Interviewer: The target is a bacterial serine/threonine protein phosphatase: MLQVKDTLRATVHLSFDGRVCKTYHGPDAPQRFAQEVKILRHLEARGCNFVPKLLEADAEKLRIVTTNCGSRVEHLDAERTKSLFAELEPFGVRHDDPDMRNVTYRQKDGRFCIIDFEFATLLPDAGDSVHDRP

The starting nanobody is: QVQLVESGGALVQPGGSLRLSCAASGFTVSSAIMSWYRQAPGKEREWVAAIGRGGGSTSYEDSVKGRFTISRDDARNTVYLQMNSLKPEDTAVYYCARERISLPKEGNYWGQGTQVTVSS

The predicted pose of the binder on its target:
């Protein structure tokens, strides 16, 4: 397995079958793992297809396996970057690191994708509670 | 008492156009994330399009991009789905939803659906 990136917070590999493996370590690693899993499952259940699909999640190893959303872009102008991250709004998700370093280009369909959801937030509205208002 | 009532489903020929309406009551559509989903026989209900709160960013499932447009009329408290260049694979019951983000999508407020059939 070829190691692609190793930081104080995570190790990211591209496996031989083209899947992305990310293992969380360092501060708050269990919470960061759990947040990414939660957000990716939420997005997939609602049909979002410009983010990684979660294929495996191992809470003991703090490791996920996802589909490959391509290579990080080198340049993207600020308006396109803002527009891309705004596409998450109808899913009730805000990416809290909306920087081009979290944008990839998926060559098989020419789609810009967003990655790295450990810092993302679900934004419920007033009607999200189980206590319905008449 | 949140209510969503879809209308406008019909039989149309391939290449045709159709506009679906979702009349909402019990809440203000501009304060919520509103979506269209569709369900073909024997398949899971799938997301089609959504419009965000307030200024209303939109997002679309890839197979409908460029053909479908979600929009909102705040004065009528109504959400629309304009469907152009319709294909047989668009045949489904279409559901309007108010998203309940903190719940699974099964916990959304759902309308009862309107049938769209694309056939020659």
């Amino acid at each position: 397995m070829l190691q692609v990136k190793d930081t104080l917070r995570a190790t990211v590999h591209l496996s031989f079958d083209g899947r992305v493996c990310k293992t969380y370590h360092g501060p708050d690693a269990p919470q960061r793992f759990a947040q990414e899993v939660k957000i990716l499952r939420h997005l997939e259940a609602r049909g979002c297809n410009f983010v990684p699909k979660l294929l495996e999640a191992d809470a003991e190893k703090l490791r996920i396996v996802t589909t490959n959303c391509g290579s990080r872009v080198e340049h993207l102008d600020a308006e396109r970057t803002k527009s891309l991250f705004a596409e998450l709004e109808p899913f009730g998700v805000r990416h809290d690191d909306p920087d081009m370093r979290n944008v990839t280009y998926r060559q098989k369909d020419g789609r810009f994708c967003i990655i790295d959801f450990e810092f993302a937030t679900l934004l419920p509205d007033a009607g999200d509670s189980v206590h319905d208002r008449p | 008492q949140v209510q969503l009532v879809e209308s406008g489903g019909a039989l149309v020929q391939p290449g045709g156009s159709l506009r679906l309406s979702c009349a909402a009551s019990g809440f203000t559509v501009s304060s919520a994330i509103m979506s269209w989903y569709r369900q073909a026989p024997g398949k899971e209900r799938e997301w089609v399009a959504a419009i965000g709160r307030g200024g209303g960013s939109t997002s679309y499932e890839d197979s409908v991009k460029g053909r479908f447009t979600i929009s909102r009329d705040d004065a009528r408290n109504t959400v629309y789905l304009q469907m152009n260049s319709l294909k047989p694979e668009d045949t489904a019951v279409y559901y309007c939803a108010r998203e309940r983000i903190s719940l699974p999508k099964e916990g959304n407020y759902w309308g009862q659906g309107t049938q769209v059939t694309v056939s020659s």

Designer: All structures and binding outcomes here are computed predictions, not measurements.

Interviewer: If we swap in A50D, does the binder hold onto the target any differently?

Designer: Yes, it is predicted to lose hold. Ala50, in the binder's CDR2 loop, rests against the target's Pro90, while the aspartate candidate has no reliable placement. A charge is probably hard to bury against that nonpolar ring.

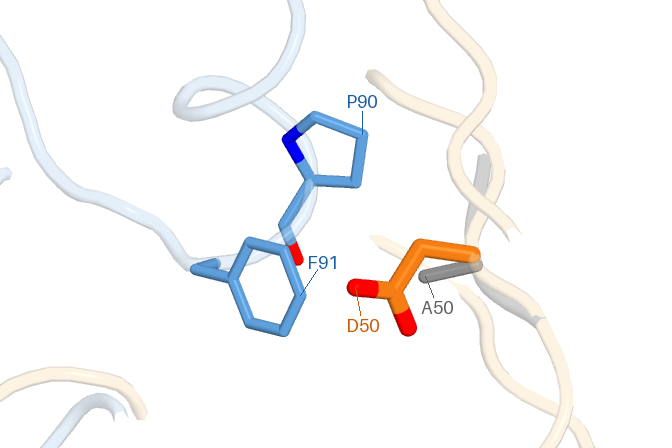
A50D is overlaid on the earlier pose near target Pro90 and Phe91, with the old side chain gray, the new one orange and target residues blue. Each close-up shows one of several predicted models, with close polar atoms joined by dashes; the discussion ignores those that don't recur across predictions.

Interviewer: Does binding survive S57P intact?

Designer: No, predicted binding weakens. Ser57 in CDR2 touches and hydrogen-bonds to the target's Glu89. With proline, the docking becomes uncertain, perhaps because its ring restricts the backbone in a way this loop tolerates poorly.

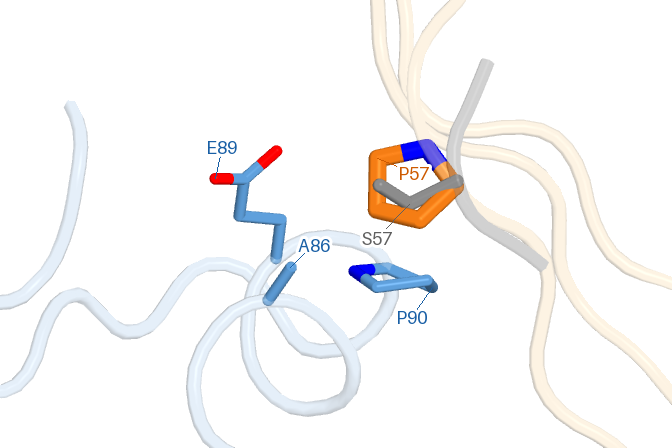
S57P is shown with target Ala86, Glu89 and Pro90.

Interviewer: Should I expect K105I to boost binding?

Designer: No, expect a decline. Lys105, in the binder's CDR3 loop, hydrogen-bonds to the backbone of target Ala45. Isoleucine yields no dependable complex, so I can only suggest that its branched side chain fits badly here.

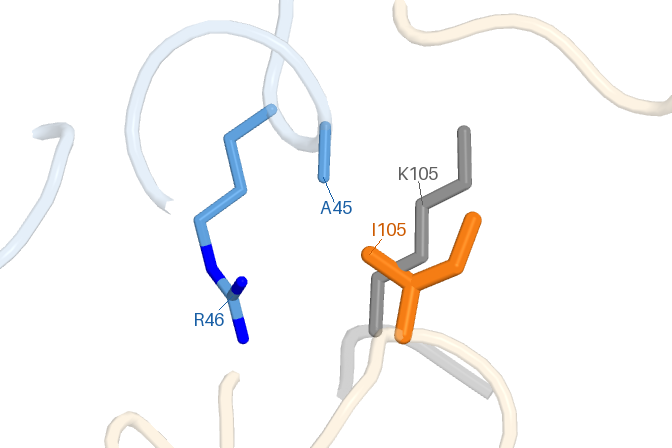
K105I is shown with target Ala45 and Arg46.

Interviewer: Does Y109W make the binder–target association less stable?

Designer: Yes, the modelled association becomes less stable. Tyr109 in CDR3 lies against target Asp132. Tryptophan's larger ring may need more room, but its placement is too uncertain to tell. The starting sequence remains the working design.

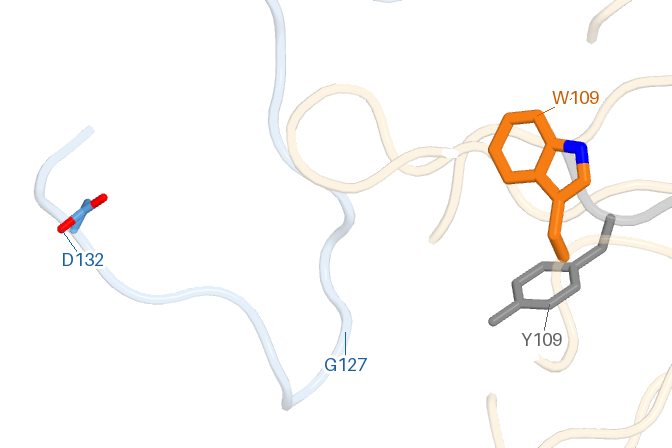
Y109W is shown with target Gly127 and Asp132.

Interviewer: With K105P, does the binder hold on any differently?

Designer: Yes, it is predicted to hold on better. The lysine's hydrogen bond to target Ala45 goes, and proline instead nestles against both Ala45 and Arg46. Its compact ring may suit that surface while steadying CDR3. This candidate becomes the working design.

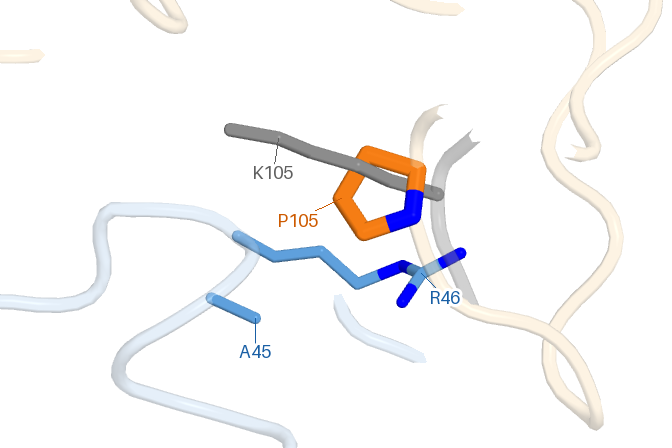
K105P is shown with target Ala45 and Arg46.

Interviewer: Does binding survive E99L intact?

Designer: No, it weakens in the prediction. Glu99 in CDR3 forms a salt bridge with target Arg46. Leucine still touches that arginine but cannot pair with its charge, and the binder's Arg100 also loses its backbone hydrogen bond to it. Nonpolar contact seems a poor substitute for those polar links.

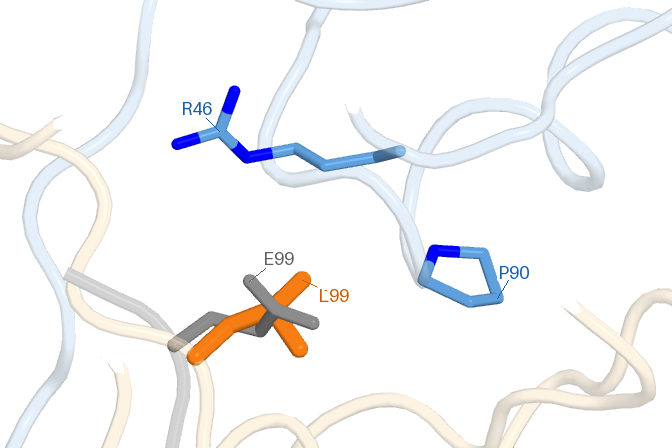
E99L is shown with target Arg46 and Pro90.

Interviewer: Should I expect a boost from S57A?

Designer: Yes, a boost is predicted. In the working design, Ser57 contacts target Glu89 and Pro90 and hydrogen-bonds to the glutamate. Alanine keeps both contacts without the bond. The hydroxyl therefore looks dispensable, possibly because its bond does not repay the cost of shedding water. Ala57 is carried forward alongside Pro105.

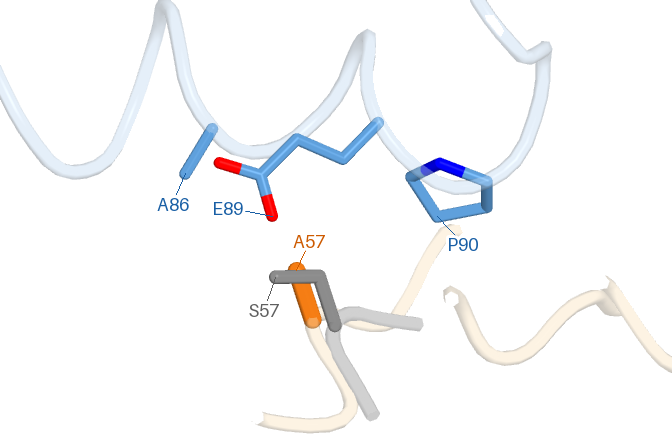
S57A is shown with target Ala86, Glu89 and Pro90.

Interviewer: Does S59N make the association less stable?

Designer: Yes, it is computed to be less stable. Ser59 in CDR2 sits against target Pro90 and Phe91. Asparagine retains those contacts and adds hydrogen bonds to the side chain and backbone of target Glu87, so the contacts don't explain the decline. Burying a larger polar group may cost more than the new bonds return.

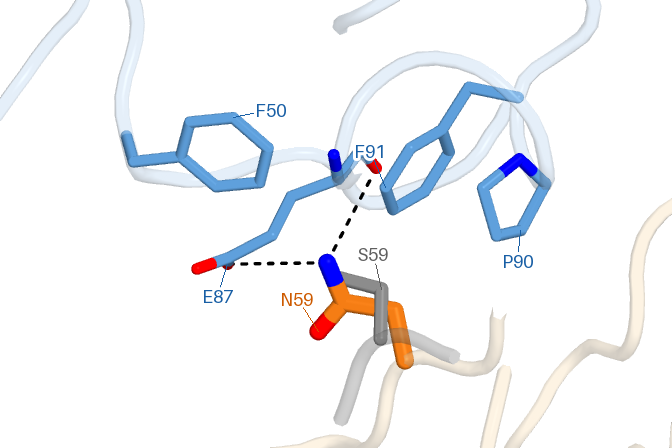
S59N is shown with target Phe50, Glu87, Pro90 and Phe91.

Interviewer: If we swap in P105L, does the binder's hold change?

Designer: Yes, its predicted hold is far weaker. The binder's Pro105 fits against target Ala45 and Arg46, whereas leucine leaves no credible bound arrangement. Since isoleucine also fares poorly here, proline's advantage probably comes from its shape or backbone constraint more than from being nonpolar.

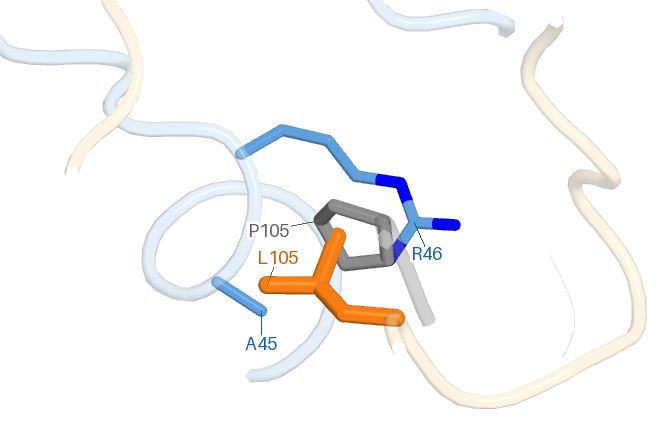
P105L is shown with target Ala45 and Arg46.

Interviewer: Does binding come through R98Y intact?

Designer: No, modelled binding weakens. Arg98 in CDR3 makes a salt bridge with target Asp125, while tyrosine only grazes target Asp128. The binder's Ser102 gains a hydrogen bond to Asp125, but that apparently fails to compensate. A positive side chain seems better suited to this acidic loop.

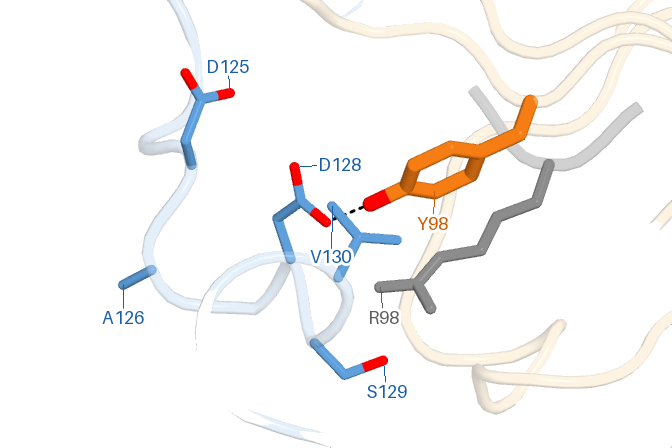
R98Y is shown with target Asp125, Ala126, Asp128, Ser129 and Val130.

Interviewer: Should I expect R53W to strengthen binding?

Designer: No, expect a steep decline. Arg53 in CDR2 hydrogen-bonds to the backbone of target Leu123 and leans on Asp125. The tryptophan candidate cannot be placed with confidence. A rigid, neutral ring may be unable to follow arginine's flexible reach toward that loop.

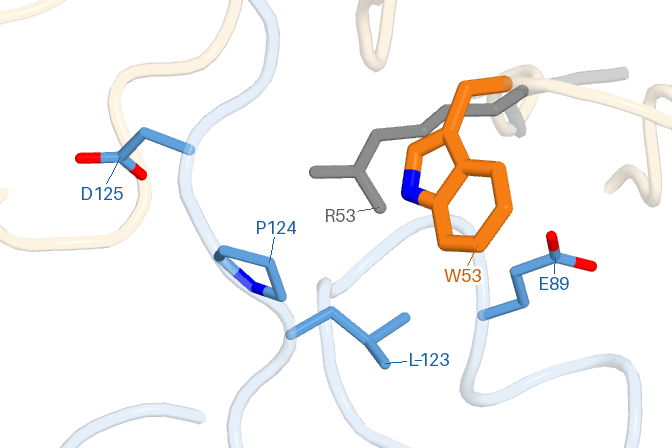
R53W is shown with target Glu89, Leu123, Pro124 and Asp125.

Interviewer: Does P104W destabilize the association?

Designer: Yes, it is predicted to be much less stable. Pro104 in CDR3 only brushes target Arg46, yet tryptophan leaves the docking unresolved. So slight a contact hardly explains the drop. The proline may be shaping the loop, or the added bulk may interfere.

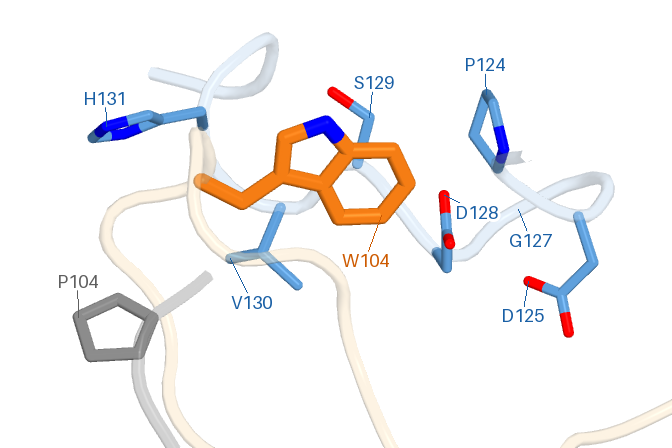
P104W is overlaid on the earlier pose, with target residues including Pro124, Asp125, Asp128 and His131.

Interviewer: With T58W, does the binder hold the target any differently?

Designer: Yes, it loses much of its hold in the prediction. Thr58 in CDR2 makes only glancing contact with target Glu87 and Pro90, and no trustworthy complex emerges with tryptophan. A large ring could disturb how the neighbouring binder residues Ala57 and Ser59 meet the target's helix.

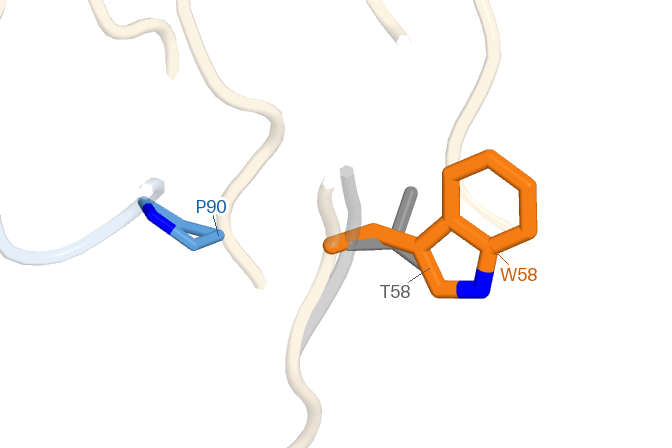
T58W is overlaid on the earlier pose near target Pro90.

Interviewer: Does binding survive E99Y intact?

Designer: No, it is predicted to weaken. Tyrosine gives up the salt bridge to target Arg46. It lies against the target's His42, Arg46, Phe91, Gly92 and Leu123, hydrogen-bonding to the backbones of the last two.

The binder also shifts. Its Arg100 and Ile101 gain contact with target Asp125, the arginine forming a salt bridge, and its Asp62 moves away from the like charge of target Asp109. However, its Ser59 leaves target Pro90 and its Ile101 leaves target His42. Taken with the leucine result, this suggests the original charge pair matters more than the added contacts.

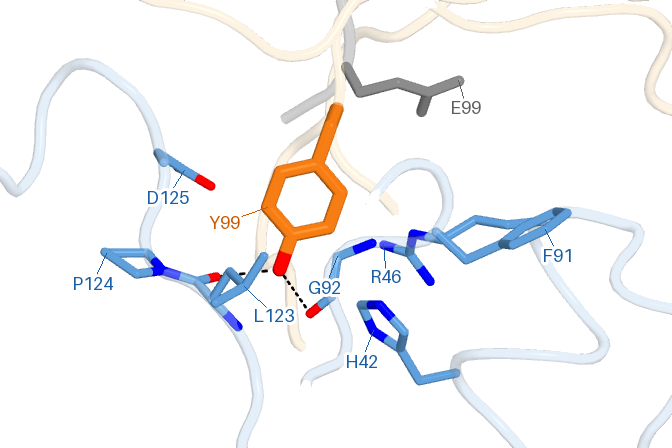
E99Y is shown with target residues including His42, Arg46, Phe91, Gly92 and Leu123.

Interviewer: Should I expect A50G to boost binding?

Designer: Yes, a boost is expected. The binder's Ala50 presses on target Pro90, while glycine scarcely reaches it, so contact alone doesn't account for the gain. Removing the methyl group may let CDR2 settle more comfortably against the helix, which would also fit the poor result with the larger aspartate. Gly50 joins the working design.

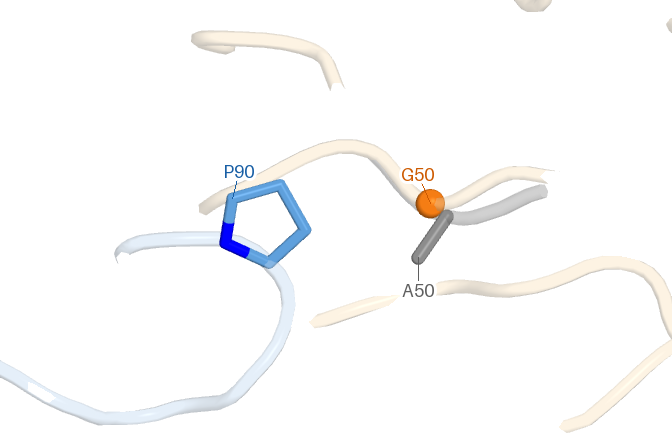
A50G is shown with target Pro90.

Interviewer: Does P104G make the association less stable?

Designer: Yes, the predicted association is far less stable. The binder's Pro104 has just a light touch on target Arg46, but glycine gives no reliable bound structure. With both a tiny and a bulky replacement doing badly, the likelier explanation is that proline holds CDR3 in shape. Pro104 stays.

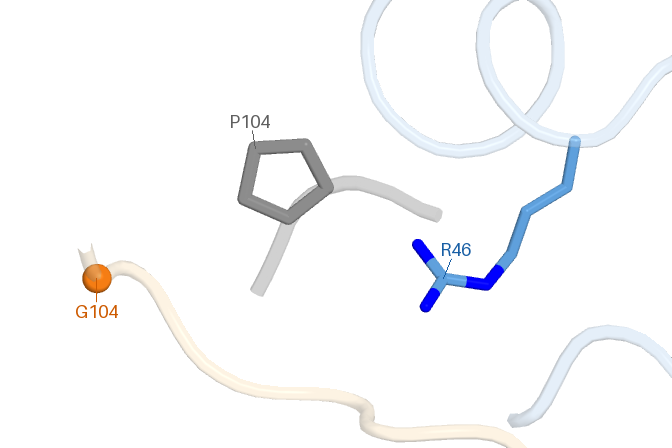
P104G is overlaid on the earlier pose near target Arg46.

Interviewer: Which candidate is best overall?

Designer: The one combining A50G, S57A and K105P. Its predicted binding is far better than the starting design's, with moderate confidence in the modelled interface. Its sequence is: QVQLVESGGALVQPGGSLRLSCAASGFTVSSAIMSWYRQAPGKEREWVAGIGRGGGATSYEDSVKGRFTISRDDARNTVYLQMNSLKPEDTAVYYCARERISLPPEGNYWGQGTQVTVSS

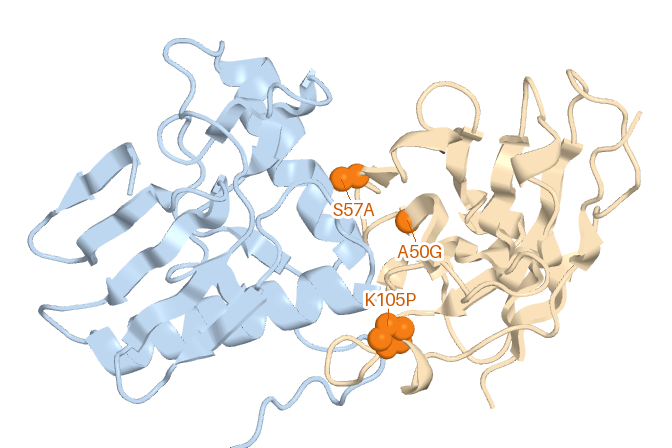
The final complex shows the target in pale blue and the binder in pale orange, with A50G, S57A and K105P marked as orange spheres.

Interviewer: What does this target want from a binder?

Designer: The predictions favor a CDR3 arranged around target Arg46. On the binder, Glu99 supplies the opposite charge, Arg100 and Leu103 make backbone hydrogen bonds, and Asn108 adds another hydrogen bond. Proline is preferred at both 104 and 105, probably in part for loop shape. Nonpolar Ile101 meets the target's His42, Gly92 and Leu122.

Against the target helix bearing Pro90, the predictions favor small binder residues: Gly50, Ala57, Thr58 and Ser59. The binder's Ile33 and Trp47 provide nonpolar contact with target Pro90 and Phe91, respectively, and its Lys65 pairs with target Glu87. Near the target's acidic loop, arginine is favored over the aromatics tried at binder positions 53 and 98. In the final model, these arginines hydrogen-bond to the backbones of target Pro124 and Ala126.

The predictions argue against aspartate at binder position 50, proline at 57, branched nonpolar side chains at 105, and tryptophan at 53, 58, 104 or 109. They also discourage trading a charge pair for bulk, or assuming that extra hydrogen bonds make a better design.